Mutational analysis of a minibinder against a MarR family regulator

The target was a DNA-binding transcriptional regulator of the MarR family from Paraburkholderia caballeronis.

Target sequence: MNASRRNRSAGEKNETPVKNAVPRNASSSVSDNPDAPDSAAAPPDPAYFTDQFVPYLINHAASLFNLQFKKDLRKLDISVIQWRVLAVLHGSPGLALREIVEKTAIDQPTLSRVIDQLHERALLERSARESDGRYLSLSLTKEGDALYERLWQLAWKHYQRGTANLTESETDTLISLLRKTISSLKNE

Starting binder sequence: GPDLAAALADPAFREALKLRVEDELFSLLSEVRARGGPEAARRLKEEVSRGLDDVDEAQGPGAFLEFLRRHPEFRPVAVPVYRRMYQ

Modelled complex:
């Protein structure tokens, strides 16, 4: 795994779209592309922040994707953390609380409270783990699965709305580039 | 307590705090529903949710500071978030 960090030090560019950000020639197009910023160059003028700065653009797009979905969640009396727990258990039934903490990076006291809330609503169930009866295994009920599937349809609707101006190929490329960026940041 | 204004300049802290504020709201709604009925809980949910939407739309620390000024009951939530992120 690479211990790679942010790979940008983009040269100054006007509002005309050109490719941003990386160093010379390890079979990447950056080394052979005269329009690509040199990674050793000074950072661009801060006035480019809203149009060119990838961390800002990622955060802004995520906020816009989620704004209407969060309103849909609240109409159904579901918090974002509840939604994340439902999603994790739908994908991986039978997790212990500690395993949900690891998958979500949300503190154990908060998750314990959220799990109690979902249990009181009959959306998840607890059972003794077969391998260690001292730990409880968490799974969605039939009602919890049905609620998650309905919420997933709403989330997918907003995904489609946010990607409506992208071709399928552009969407696939965006996903690939985001995953590559995430991988680089995790290896720091 | 922590320097809240400085912490709110960090987008990661703002996101973590939003999640904890919403979690606290849902716990508070349970208490208000039990004590004052479903209409009282609905009014609280609408009022606080409008403030959280403003925080989401504004993208900066100022809207969050104003939210916490209007809803001081959520200010204590910032302490464990700060401790987890910076200690």
């Amino acid at each position: 795994m690479n211990a790679s960090r942010r790979n940008r030090s983009a040269g100054e560019k006007n509002e005309t779209p050109v490719k941003n950000a990386v160093p010379r020639n390890a079979s990447s197009s950056v080394s052979d592309n005269p329009d690509a910023p040199d990674s050793a160059a000074a950072p661009p003028d801060p006035a480019y922040f809203t149009d060119q700065f990838v961390p800002y653009l990622i955060n802004h797009a995520a906020s816009l994707f989620n704004l209407q979905f969060k309103k849909d969640l609240r109409k159904l009396d579901i918090s974002v953390i509840q939604w994340r727990v439902l999603a994790v258990l739908h994908g991986s039934p039978g997790l212990a609380l500690r395993e949900i903490v690891e998958k979500t990076a949300i503190d154990q006291p908060t998750l314990s409270r959220v799990i109690d809330q979902l249990h009181e609503r009959a959306l998840l169930e607890r059972s003794a783990r077969e391998s260690d009866g001292r730990y409880l295994s968490l799974s969605l009920t039939k009602e919890g699965d049905a609620l998650y599937e309905r919420l997933w349809q709403l989330a997918w609707k907003h995904y489609q709305r946010g990607t409506a101006n992208l071709t399928e190929s552009e969407t696939d490329t965006l996903i690939s580039l985001l995953r590559k960026t995430i991988s680089s940041l995790k290896n720091e | 307590g922590p320097d809240l204004a400085a912490a709110l300049a960090d987008p990661a802290f703002r996101e973590a705090l939003k999640l904890r504020v919403e979690d606290e709201l849902f716990s508070l709604l349970s208490e208000v529903r039990a004590r004052g009925g479903p209409e009282a809980a609905r009014r609280l949910k609408e009022e606080v949710s409008r403030g959280l939407d403003d925080v989401d739309e504004a993208q900066g620390p100022g809207a969050f500071l104003e939210f916490l000024r209007r809803h001081p009951e959520f200010r204590p939530v910032a302490v464990p978030v700060y401790r987890r992120m910076y200690q």

All structures and binding effects described here were predicted by computation, and none was measured.

The first step introduced L19S in helix 2 of the binder, where the leucine lay against target V80, I81 and R84. With this mutation, predicted affinity fell sharply relative to the starting design. The variant could not be placed reliably on the target. A small, polar serine was probably unable to cover the nonpolar patch formed by V80 and I81.

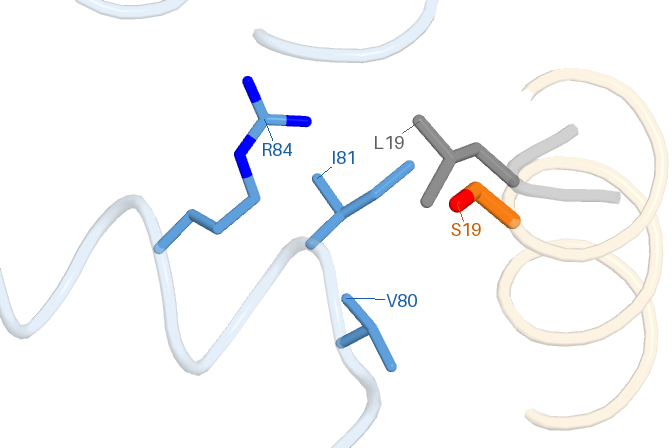
L19S beside target V80, I81 and R84, with the old side chain in gray, the new one in orange and target residues in blue. Each close-up shows one of several predicted models, with close polar atoms joined by dashes; some don't hold up in repeat predictions, and the text doesn't count them.

The next step, K18E, reversed the charge of a helix 2 residue that had no stable contact with the target. Per the model, it probably impaired recognition severely. No dependable binding geometry emerged, and the contacts offered no explanation for the loss.

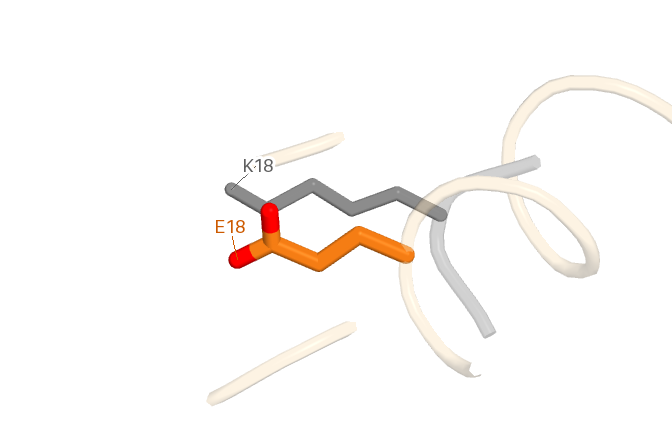
K18E, with no target residue close enough to be drawn.

F26W enlarged a helix 2 ring that rested on the target loop of D77, I78 and S79. The predicted result was a large decline from the running best, still the starting design. The position of the binder became uncertain, possibly because the bulkier indole did not fit against the loop.

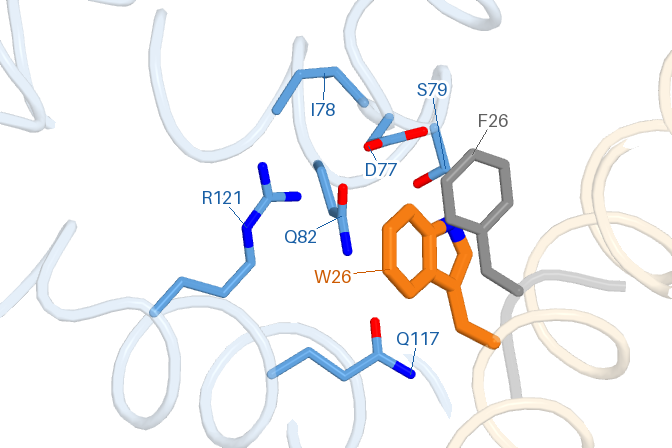
F26W with target D77, I78, S79, Q82, Q117 and R121.

L19M returned to the binder leucine that contacted target V80, I81 and R84. Modelled affinity dropped steeply, and the complex was again poorly defined. Because methionine is also hydrophobic, this result and L19S together suggested that the patch needed the branched shape of leucine as well as its nonpolar character.

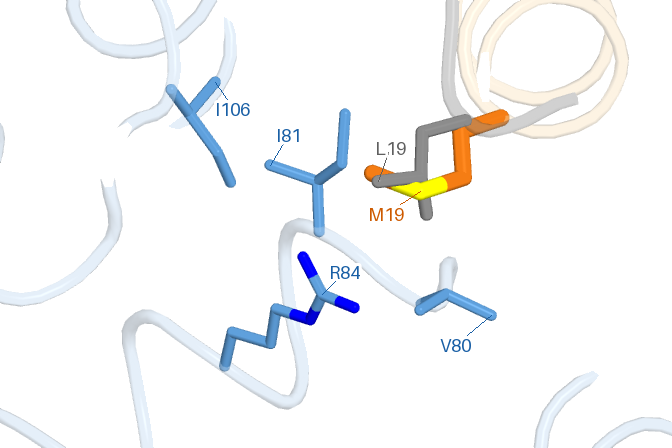
L19M with target V80, I81, R84 and I106.

L52G removed a side chain in binder helix 3 that leaned on target R74. The model indicated that recognition was probably much weaker, and it gave no trustworthy arrangement of the two chains. Glycine offers no cover for the aliphatic part of an arginine and tends to destabilize helices, so either effect could have contributed.

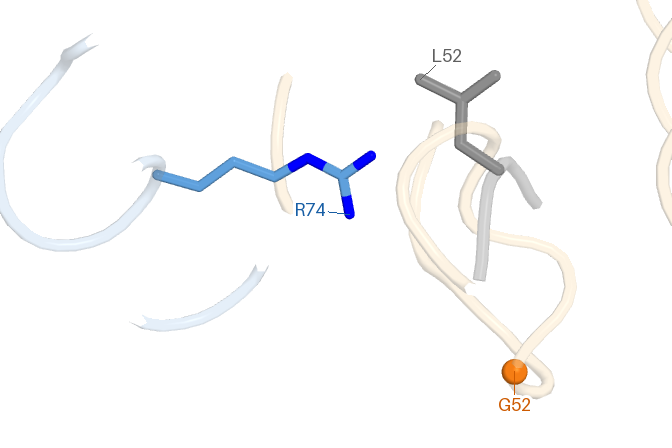
L52G near target R74, with the variant laid onto the pose of the earlier design.

F26L replaced the binder ring lying on target D77, I78 and S79 with an aliphatic side chain. Computed affinity showed a large decline from the running best, with no well-defined docking. Since both leucine and tryptophan had fared badly, the loop appeared to prefer a flat ring of about the size of phenylalanine.

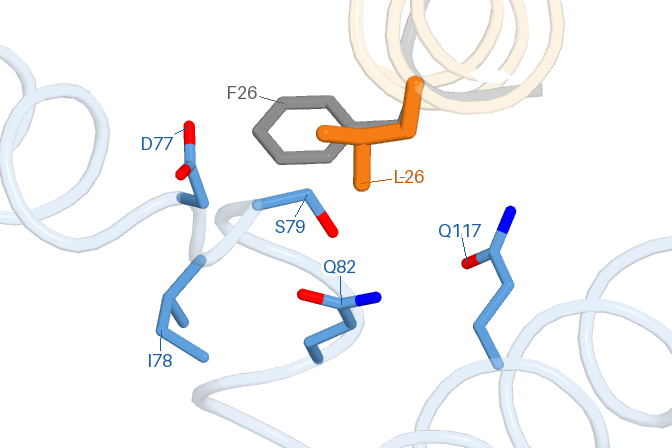
F26L with target D77, I78, S79, Q82 and Q117.

R84I altered the binder's own R84, in helix 5, which lay against target D107 and formed a salt bridge with it. Predicted affinity fell, and the binding mode became uncertain. Isoleucine cannot pair with a carboxylate, so loss of the salt bridge was a plausible cause.

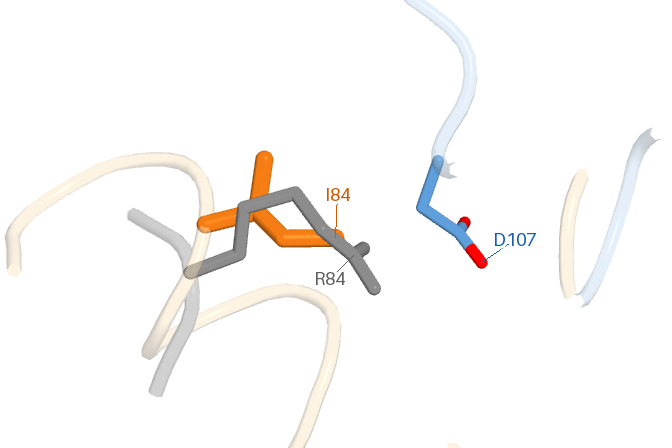
Binder R84I with target D107.

R42E reversed a charge in binder helix 3, at a position without persistent target contacts. Per the model, it probably enhanced recognition, and the variant became the running best. E42 made no steady contact either, although binder R20 gained a hydrogen bond to target T110. The added negative charge may have suited a target surface rich in lysine and arginine, but no interaction of E42 itself explained the gain.

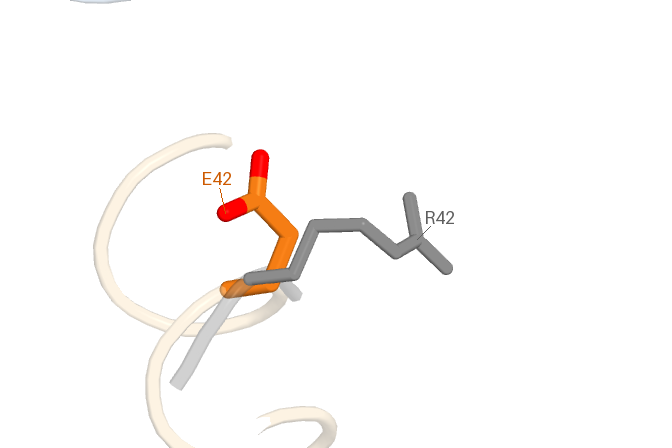
R42E, with no target residue within drawing range.

The following step combined D23V+F26Y in helix 2. Binder D23 had formed a salt bridge with target R113, and F26 had rested on the D77–S79 loop. The pair gave a predicted improvement over the running best and was carried forward. The binder shifted on the target, with V23 contacting I81, R113 and V114 and hydrogen bonding through its backbone to Q117, while Y26 kept the loop contacts. Binder E24 took over the pairing with R113, and L19 lost contact with target R84. Added nonpolar burial with a preserved charge pair could account for the gain, although neither mutation was tested alone.

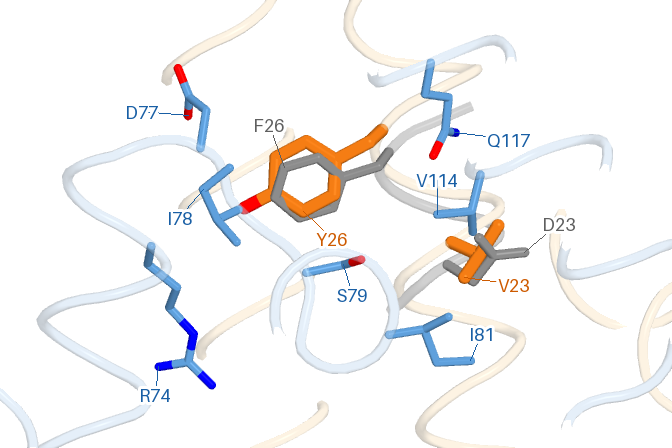
D23V+F26Y with target R74, D77, I78, S79, I81, V114 and Q117.

Y26Q exchanged the binder tyrosine spanning target D77, I78 and S79 for a flexible amide. Modelled affinity fell sharply. Q26 touched only D77. Elsewhere, binder S49 lost contact with target R74, while E22 and L52 regained contact with R74 and D53 with K71. These gains evidently did not compensate, which supported the inference that the loop needed a six-membered aromatic ring.

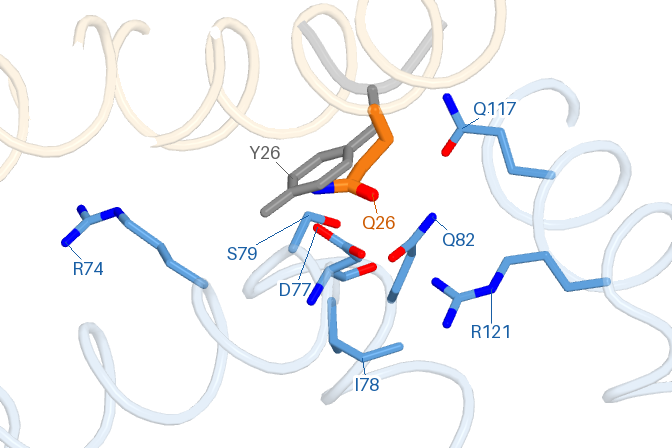
Y26Q with target R74, D77, I78, S79, Q82, Q117 and R121.

K18E was then tried again, on a running best in which binder K18 sat close to the like charge of target K70. Per the model, the mutation probably enhanced recognition, and it was retained. E18 formed salt bridges with K70 and R74. Binder E22 and L52 also engaged R74, and S27 gained a hydrogen bond to target R113. Turning repulsion into attraction was the likely reason. The same mutation had been strongly unfavorable in the starting design, so its value apparently depended on the intervening changes, perhaps through the shifted binding geometry.

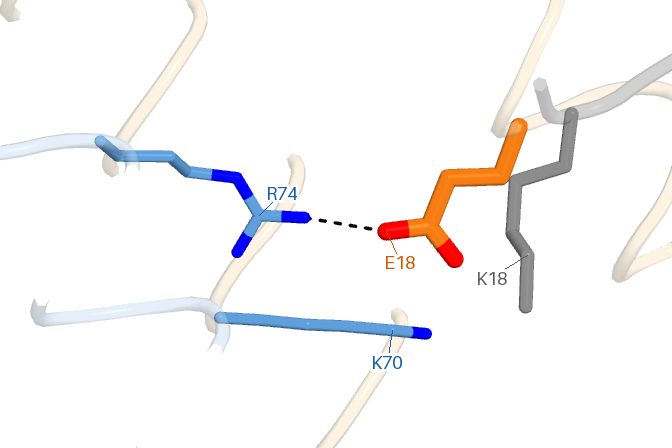
K18E with target K70 and R74.

S27D changed a helix 2 serine that hydrogen bonded to target R113 and Q117. The prediction showed no real departure from the running best, and the mutation was not kept. D27 formed a salt bridge with R113 and preserved the bond to Q117, while binder R20 gained contact with target T110. With binder E24 already paired to R113, another carboxylate may have added little.

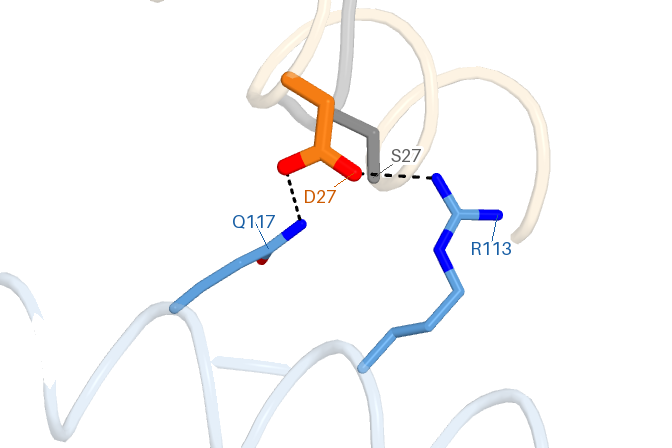
S27D with target R113 and Q117.

In S30D+R84Y, the binder's S30 in helix 2 had hydrogen bonded to target E120, and its R84 had paired with target D107. Predicted affinity decreased. D30 placed a negative charge near E120, and Y84 lay against D107 without a salt bridge. Binder S27 lost its bond to R113 and S49 its contact with R74, although R20 gained contact with T110. Both mutations made the electrostatics look less favorable, and their contributions could not be separated.

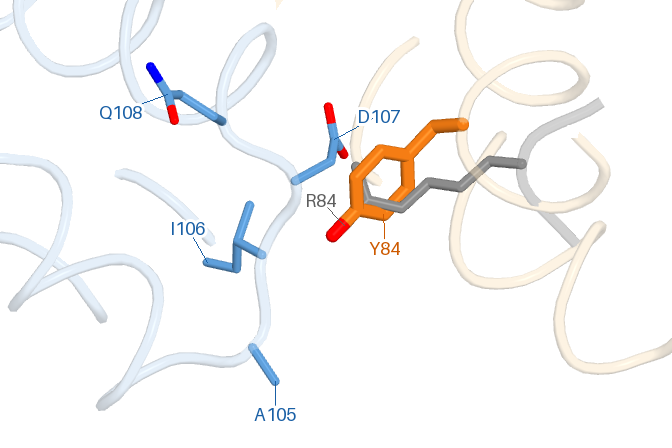
Binder R84Y with target A105, I106, D107 and Q108.

V23S replaced the binder valine then nestled among target I81, T110, R113 and V114, with its backbone bonded to Q117. According to the model, this probably impaired recognition. S23 kept only the backbone hydrogen bond, and binder S27 lost its bond to R113, although Y26 gained contact with Q117. The result implied that the nonpolar side chain of V23 contributed in its own right.

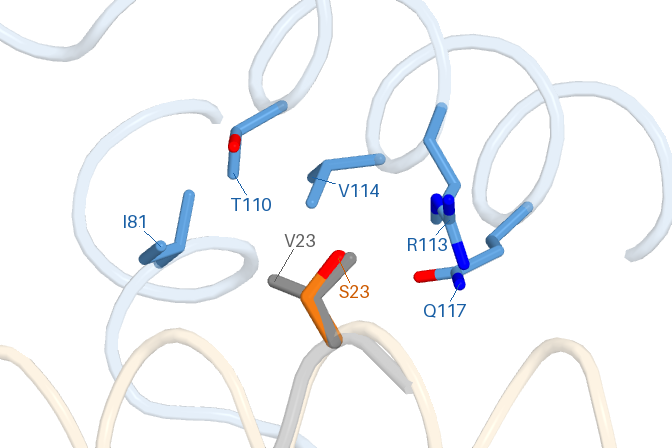
V23S with target I81, T110, R113, V114 and Q117.

G62E added a side chain in binder helix 4, where the glycine had no lasting contact with the target. The computed outcome was an improvement over the running best, and the mutation was adopted. E62 likewise made no steady contact, and binder S49 lost its contact with target R74, so the interface did not explain the gain. A more stable helix or a more negative overall charge was a possible cause.

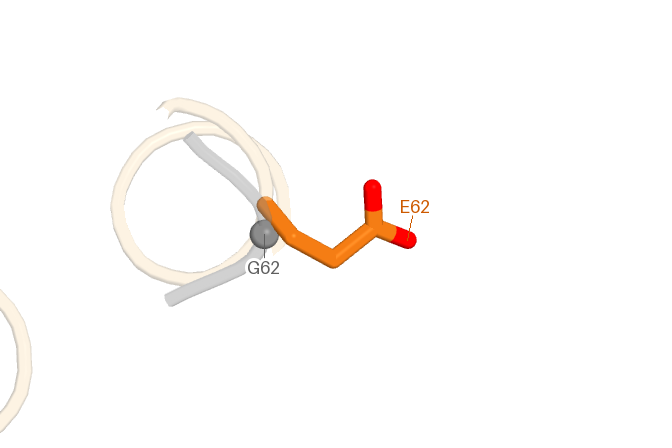
G62E, with no target residue near enough to be shown.

R20N+S27D altered two helix 2 residues of the binder: R20, then in a salt bridge with target D107, and S27, hydrogen bonded to R113 and Q117. Predicted affinity was essentially preserved, and the running best was left unchanged. N20 only grazed T110, while D27 again paired with R113 and bonded to Q117. Binder Y26 gained a hydrogen bond to the backbone of I78, and V23 lost contact with I81. As S27D alone had been neutral earlier, the R20 salt bridge seemed dispensable, though offsetting effects were not excluded.

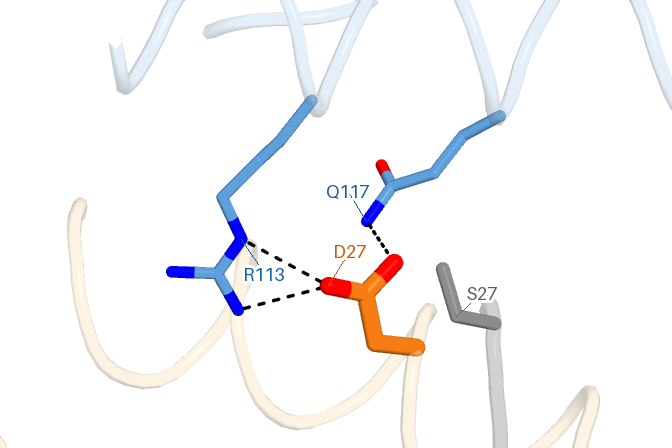
S27D, from R20N+S27D, with target R113 and Q117.

E24F put an aromatic ring in place of the helix 2 glutamate that paired with target R113. Per the model, it probably weakened recognition greatly, and the binder could no longer be positioned with any certainty. Loss of the charge partner for R113, the bulk of the ring, or both may have been responsible.

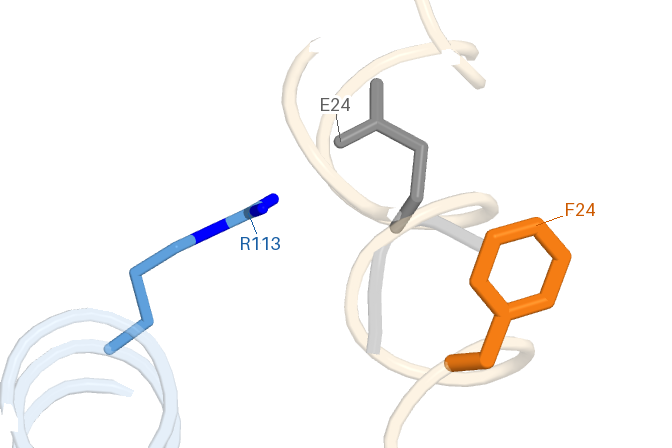
E24F near target R113, with the variant laid onto the pose of the earlier design.

P2V changed a loop residue at the binder's N terminus that made no regular target contact. The prediction showed no appreciable departure from the running best, and the mutation was not retained. V2 also stayed out of the interface, which probably explained the lack of effect.

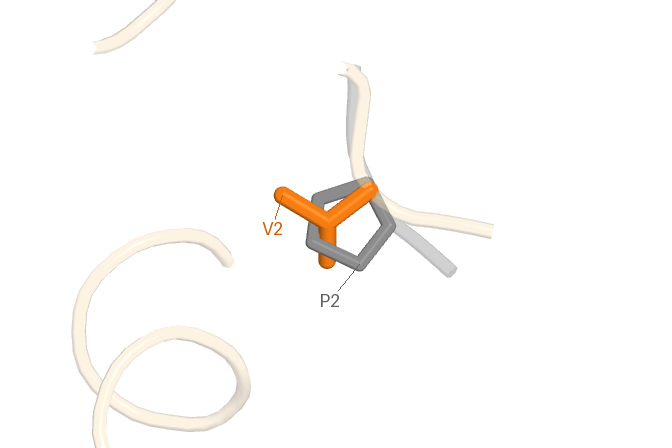
P2V, with no target residue close enough to appear.

The best design overall carried K18E+D23V+F26Y+R42E+G62E. It was predicted to bind far better than the starting design, and its modelled interface was well defined.

Final binder sequence: GPDLAAALADPAFREALELRVEVELYSLLSEVRARGGPEAAERLKEEVSRGLDDVDEAQGPEAFLEFLRRHPEFRPVAVPVYRRMYQ

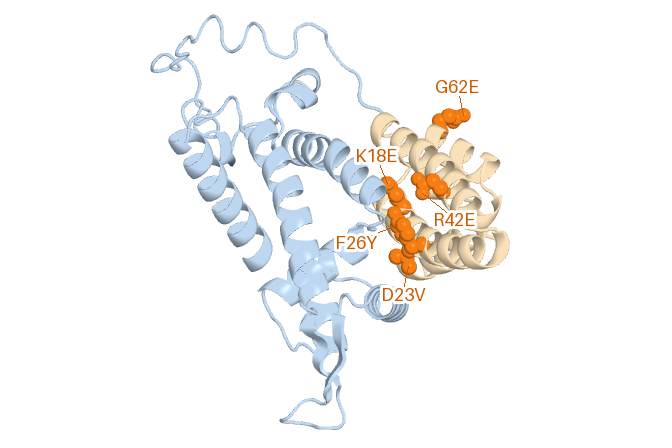
The whole final complex, with the target in pale blue, the binder in pale orange and side chains that differ from the start as orange spheres.

Taken together, the predictions favored a closely fitted nonpolar core on binder helix 2. This consisted of leucine at position 19 against target V80 and I81, valine at 23 against I81, R113 and V114, and tyrosine or phenylalanine at 26 on the D77–S79 loop. Helix 3 added L52 against target R74.

Around this core, the predictions favored acidic side chains facing the target's basic residues. Binder E24 paired with R113, and E18 paired with K70 and R74, although it helped only in the later background. In the final model, binder E22, D53 and D56 also paired with R74, E57 with K71 and E15 with target R84, but these positions were not varied. The target's acidic residues were met by basic ones, with binder R84 on D107 and the untested K45 on D77. Glutamates at 42 and 62 helped without steady contacts, and position 27 accepted serine or aspartate.

The predictions argued against serine or methionine at 19, serine at 23, phenylalanine at 24, glycine at 52, and tryptophan, leucine or glutamine at 26. They also disfavored removing the charge of binder R84 and, less certainly, placing an acidic residue at 30 beside target E120.